The target is a protein from Hyphomicrobiales listed as a chlorite dismutase, possibly a single domain of it.

Target sequence: MPSHDNDNVTPVIFRACTFKEPEGRAAEITAVFPAELGAYDANTMSCYAHLGQHGICDVGWYIRTRPATPEEYADLKRELEAAPFGYRFKVYDRMQPWMRTARLAQERSLRGRGA

The binder is an antibody Fv with a heavy chain (HC) and a light chain (LC).

Starting sequences: VH: EVQLLESGGGLVQPGGSLRLSCAASGFTIIGYDMAWVRQAPGKGLEWVSLLFGPRNITYYADSVKGRFTISRDNSKNTLFLQMNRLRVEDTAVYFCVRLSNSIYPYFELWGRGTLVTVSS VL: DIQMTQSPSTLSASVGDRVTMTCRASQTVSSYLAWYQQKPGKAPKLLIYQASNLQSGIPSRFSGSGSGTEFTLTISSLQPDDVATYYCQQYYKLYTFGLGTKVEIK

The site centres on the target's strands and connecting turn from S46 to C57. Around them lie the E36 to Y40 loop, loop residues F85 and Y87, and helical residues W61 and L110.

Numbering is sequential along each chain. Antibody residues carry HC or LC, and all others belong to the target. The structures are computer models, so every effect on binding is predicted, not measured.

## Mutant 1

How does predicted affinity change with HC I57L/LC Y92N? HC I57, in CDR-H2, rests against H54, and LC Y92, in CDR-L3, hydrogen-bonds to R25.

Prediction: Affinity holds about steady, and the starting design stays. The leucine still meets H54, while the asparagine only grazes L51. This suggests that a similar aliphatic side chain suits H54 and that the R25 bond is dispensable.

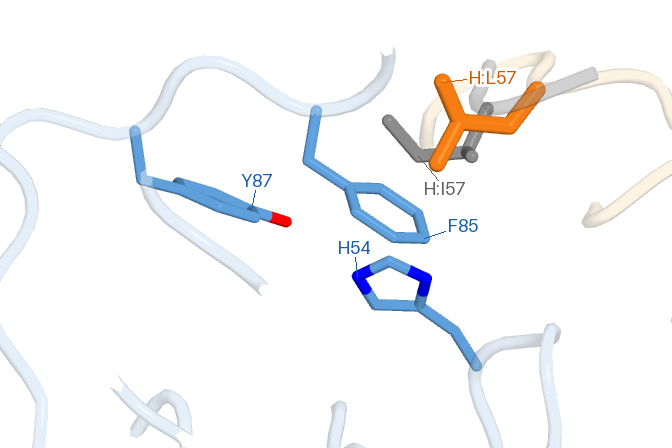
HC I57L beside target H54, F85 and Y87, with the old side chain gray, the new one orange and target residues blue. These views use one predicted model apiece and draw its polar contacts as dashes; some don't hold up in repeat predictions, and the text doesn't count them.

## Mutant 2

What does HC R55M/LC K93T do to the bound state? HC R55, in CDR-H2, forms a salt bridge with E36, hydrogen-bonds to Y87 and lies against F33. LC K93 brushes L51 and Q53.

Prediction: The modelled bound state is greatly destabilised, and the mutant is dropped. No reliable pose emerges. Methionine cannot form the salt bridge, which is the likelier cause, although the LC mutation may contribute.

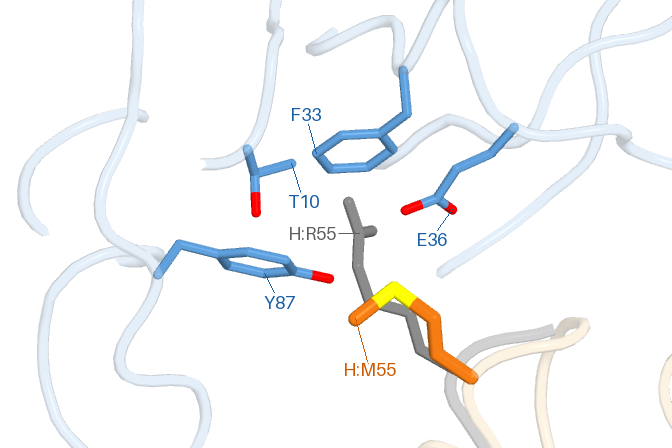
HC R55M overlaid on the earlier design's pose, with target T10, F33, E36 and Y87.

## Mutant 3

How is binding affected by HC I103V? This CDR-H3 isoleucine sits against C47, C57 and W61, and its backbone hydrogen-bonds to that of I56.

Prediction: Binding is expected to improve, making this the best design so far. Valine keeps all these contacts, though HC N101 loses touch with A39. The contacts do not explain the gain, but a smaller branched side chain may fit this hydrophobic patch more easily.

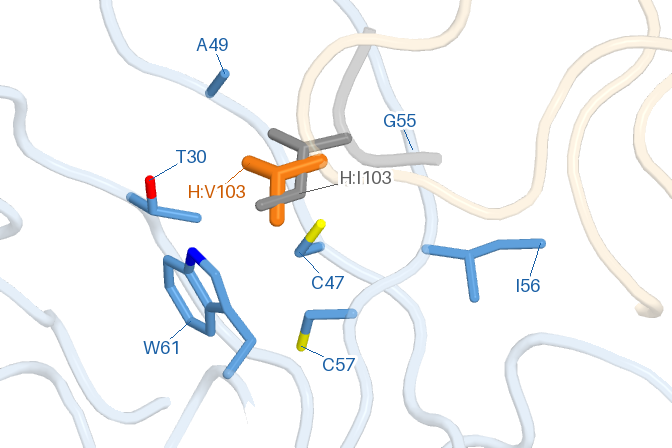
HC I103V among target C47, I56, C57 and W61.

## Mutant 4

Is binding preserved in HC I57V/S102G? HC I57 touches H54, and HC S102, in CDR-H3, pairs backbone to backbone with I56.

Prediction: No, predicted binding is much reduced, and both mutations are discarded. Those contacts survive, but HC Y59 loses F85 and HC V103 loses C57. Glycine may loosen the loop, or the shorter valine may support its neighbours less well.

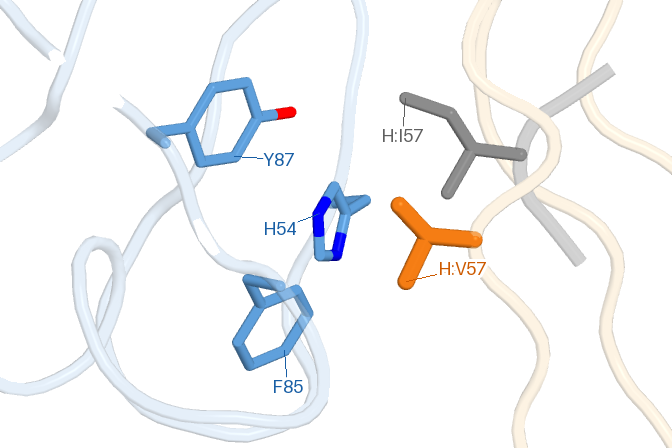
HC I57V with target H54, F85 and Y87.

## Mutant 5

What happens to predicted affinity with HC I30K/Y59K? HC I30, in CDR-H1, leans on L110. HC Y59, in CDR-H2, hydrogen-bonds to H54 and nestles against both H54 and F85.

Prediction: Affinity falls steeply, so neither lysine is kept. HC K30 still reaches L110, but HC K59 only skims G52. Added hydrogen bonds from HC R55 to T10 and from the LC Y91 backbone to Q53 do not compensate. Losing the aromatic ring probably hurts, as may placing a charge beside leucine.

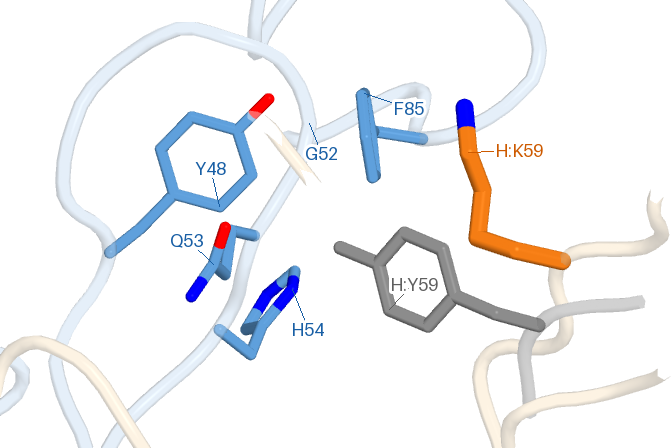
HC Y59K near target G52, H54 and F85.

## Mutant 6

How would you characterise the impact of HC P105K on the bound state? This CDR-H3 proline lies against G55.

Prediction: The bound state is strongly destabilised in the model, and proline stays. The mutant has no dependable pose. A compact ring can sit close to a glycine while restraining its own loop, and a long, charged lysine probably does neither.

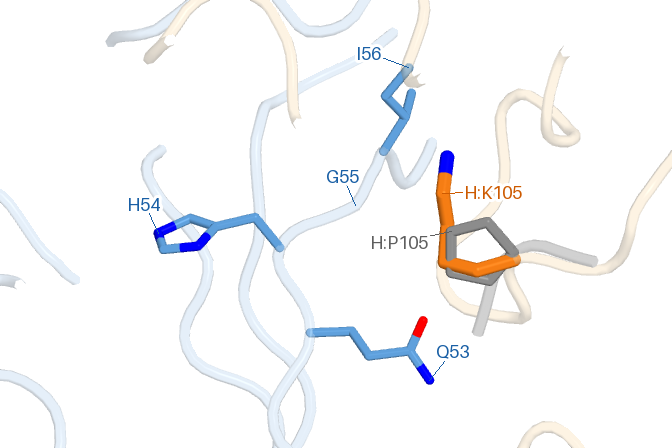
HC P105K with target Q53, H54, G55 and I56.

## Mutant 7

How does binding respond to HC D33I/LC Y32N? HC D33, in CDR-H1, touches I56. In the best design so far, LC Y32, in CDR-L1, lies against E28 and hydrogen-bonds to it.

Prediction: Modelled binding strengthens, and both mutations are carried forward. HC I33 meets I56, LC N32 has no lasting target contact, and HC P54 now reaches G38. Replacing a carboxylate with a hydrophobic group beside I56 plausibly helps, though neither mutation is tested alone.

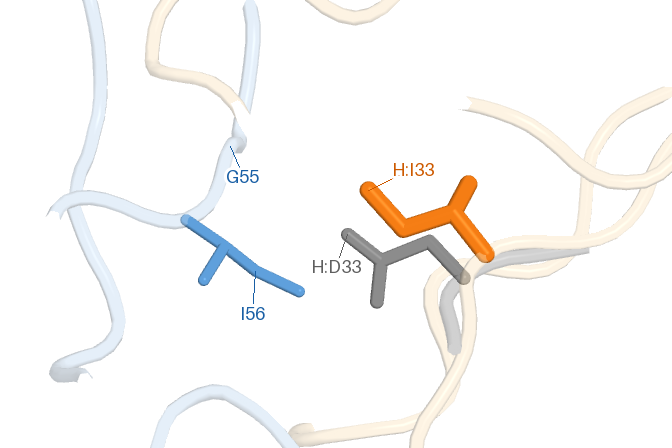
HC D33I beside target G55 and I56.

## Mutant 8

Does binding survive HC I30F/R55E? HC I30 contacts L110, while HC R55 forms its salt bridge with E36 and hydrogen bond with Y87.

Prediction: Predicted binding is greatly weakened, and the pair is rejected. The phenylalanine still contacts L110, but the glutamate only brushes P2 and S46, and HC P54 loses G38. Repulsion from E36 is a likely factor. Together with mutant 2, this points to a need for the arginine, though both include another mutation.

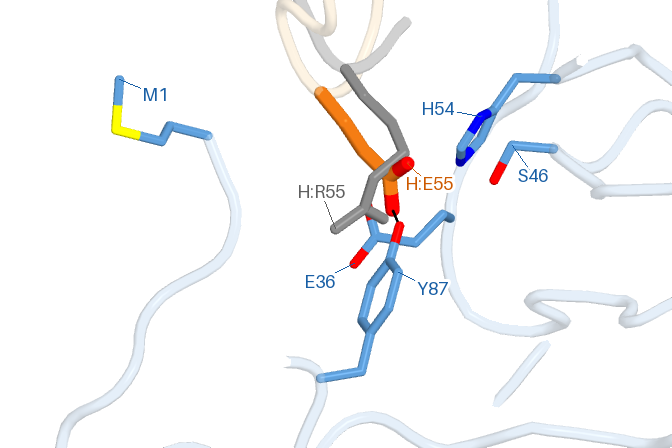
HC R55E with target E36, S46, H54 and Y87.

## Mutant 9

Which way does predicted affinity move with HC S102N/LC Y95W? HC S102 makes its backbone bond to I56, and LC Y95, in CDR-L3, hardly reaches Q53.

Prediction: Affinity falls, and neither mutation is retained. The backbone bond persists and the tryptophan settles against Q53, so the contacts offer no clear explanation. Since glycine also fares poorly at HC 102, serine may suit the loop's shape, but the accompanying mutations leave this uncertain.

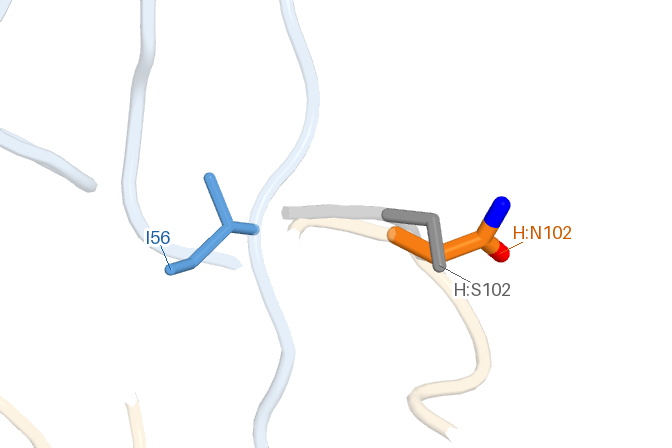
HC S102N beside target I56.

## Mutant 10

How does HC I30V/F52W affect the bound state? HC I30 touches L110, and HC F52, in CDR-H2, covers S46, H54, G55 and I56.

Prediction: The computed bound state is destabilised, so the best design so far stands. Valine touches Y40 as well as L110, but tryptophan keeps only S46 and H54. The larger ring may be unable to lie as closely along the strand.

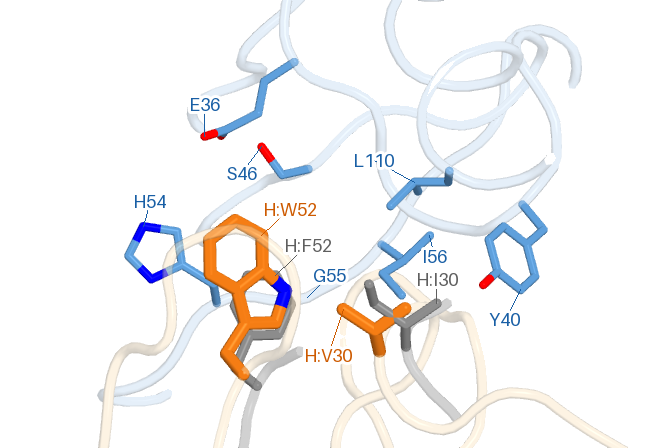
HC F52W/I30V with target Y40, S46, H54, G55, I56 and L110.

## Mutant 11

How is binding affected by HC P54F/Y104R? HC P54, in CDR-H2, touches G38. HC Y104, in CDR-H3, lies against A49, H50 and Q53 and hydrogen-bonds to H50.

Prediction: Binding is predicted to improve, and this becomes the best design so far. The phenylalanine reaches L37 and L110. The arginine keeps A49, hydrogen-bonds to the H50 backbone and forms a salt bridge with E28. Both the hydrophobic contact and the charge pairing could contribute.

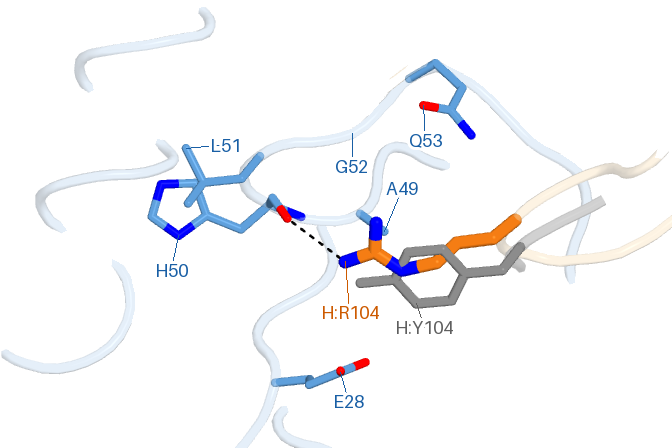
HC Y104R with target E28, A49, H50 and Q53.

## Mutant 12

Is binding preserved with HC N101Q? This CDR-H3 asparagine rests on I56.

Prediction: Yes, modelled binding is essentially preserved, but the mutation is not adopted. The longer glutamine reaches A39 as well as I56. Either amide seems acceptable, and touching A39 apparently adds little.

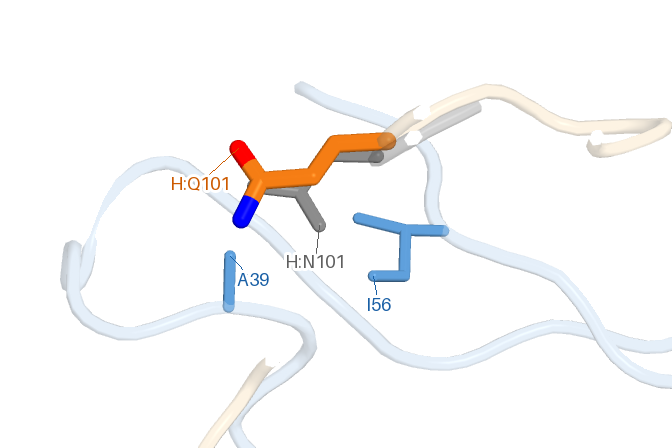
HC N101Q beside target A39 and I56.

## Mutant 13

How does predicted affinity change with HC G53Q/R104Y? HC G53, in CDR-H2, has no consistent target contact. HC R104 engages E28, A49 and the H50 backbone.

Prediction: Affinity falls, and both mutations are set aside. The glutamine finds no partner, and the tyrosine holds only A49. Losing the salt bridge is a likely cause, though replacing glycine could also strain CDR-H2.

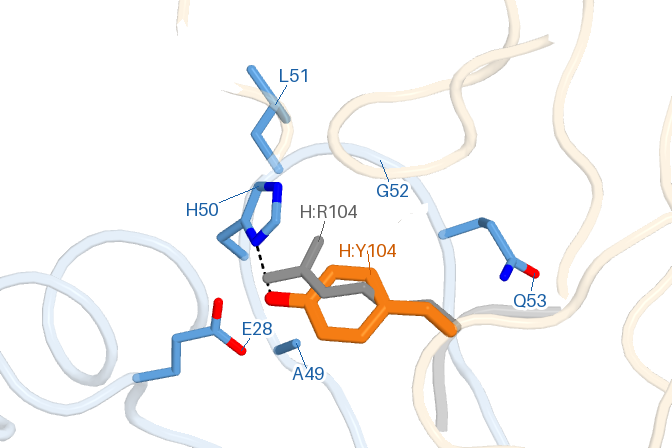
HC R104Y near target E28, A49 and H50.

## Mutant 14

What is the impact of HC P105S on the bound state? The proline still sits against G55.

Prediction: The bound state is expected to be less stable, so proline is retained. Serine leaves G55 and only grazes Q53. Both a small and a long replacement fare worse here, suggesting that proline's shape and rigidity matter.

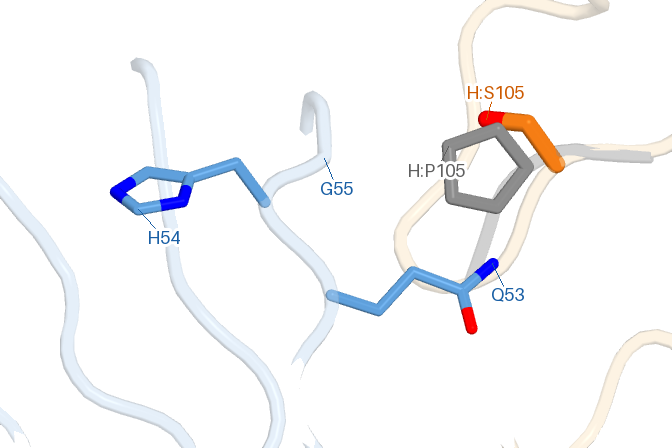
HC P105S with target Q53, H54 and G55.

## Mutant 15

How does binding respond to HC Y32W? This CDR-H1 tyrosine makes no persistent contact with the target.

Prediction: Computed binding hardly changes, and tyrosine stays. Tryptophan also fails to engage the target, which probably explains why the bigger ring makes so little difference.

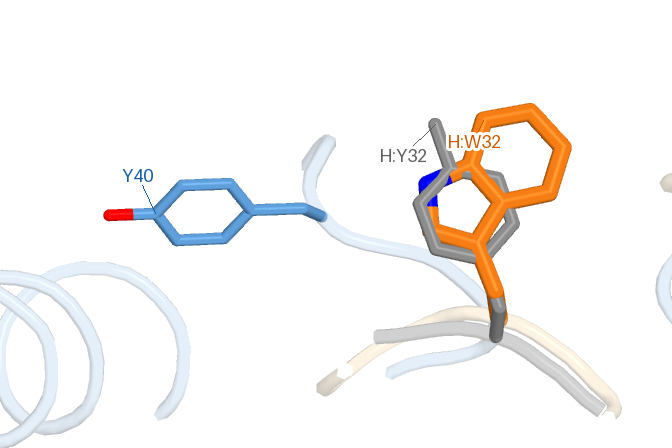
HC Y32W with target Y40.

## Mutant 16

Is binding preserved in HC R104Y/P105S? HC R104 pairs with E28 and contacts A49 and H50, while HC P105 lies against G55.

Prediction: No, predicted binding is sharply reduced, and the mutant is dropped. The tyrosine touches A49 and Q53 and hydrogen-bonds to H50, and LC Y92 gains contact with H50. However, the salt bridge is gone and the serine has no stable contact. The loss exceeds that from HC P105S alone, supporting a contribution from the arginine itself.

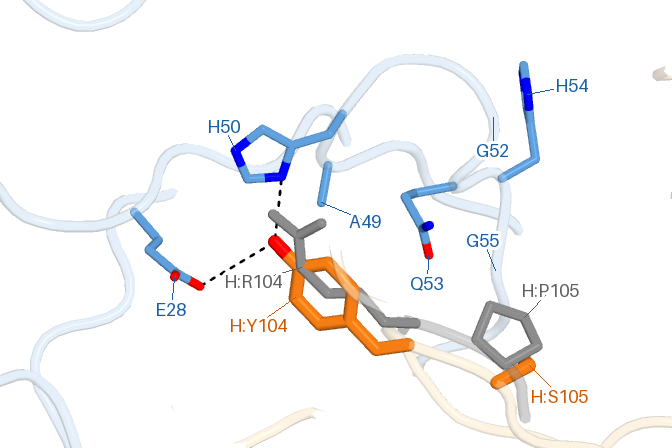
HC R104Y/P105S with target E28, A49, H50, Q53 and G55.

## The resulting design

The best design overall is mutant 11, which carries HC D33I/P54F/I103V/Y104R and LC Y32N. It is predicted to bind far better than the starting design, and its interface is modelled with confidence.

Final sequences: VH: EVQLLESGGGLVQPGGSLRLSCAASGFTIIGYIMAWVRQAPGKGLEWVSLLFGFRNITYYADSVKGRFTISRDNSKNTLFLQMNRLRVEDTAVYFCVRLSNSVRPYFELWGRGTLVTVSS VL: DIQMTQSPSTLSASVGDRVTMTCRASQTVSSNLAWYQQKPGKAPKLLIYQASNLQSGIPSRFSGSGSGTEFTLTISSLQPDDVATYYCQQYYKLYTFGLGTKVEIK

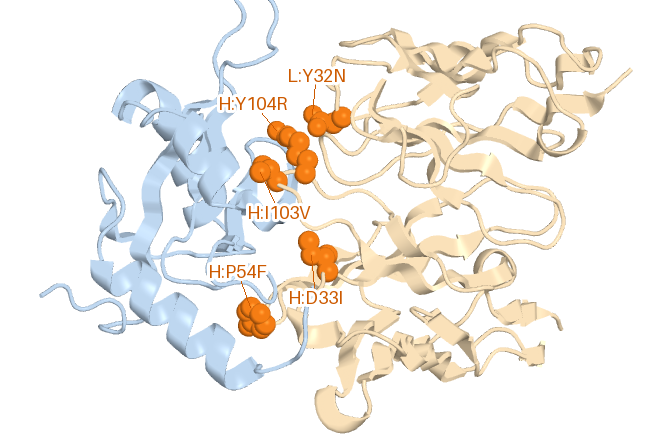
The final complex, with the target pale blue, the binder pale orange and side chains that differ from the start as orange spheres.

## What this target wants

The predictions favor a CDR-H3 that pairs with the target strand, with HC S102 and HC V103 hydrogen-bonding to the I56 backbone. The clearest side-chain preferences, each tested alone, are valine over isoleucine at HC 103, against C47, C57 and W61, and proline at HC 105, against G55.

Evidence from combined mutations favors arginines at HC 55 and HC 104, opposite E36 and E28. It also favors hydrophobic HC I33 against I56, HC F54 against L37 and L110, and HC I30 against Y40 and L110. Aromatic HC F52 and HC Y59 flank H54, with the tyrosine adding hydrogen bonds and reaching F85. The LC contributes backbone hydrogen bonds to Q53 from LC Y91 and LC L94.

Conservative changes at HC 32 and HC 101 appear tolerated, as does leucine at HC 57. The predictions argue against removing either arginine or replacing HC P105 and, less certainly, against lysine at HC 30 or HC 59, tryptophan at HC 52, and glycine or asparagine at HC 102.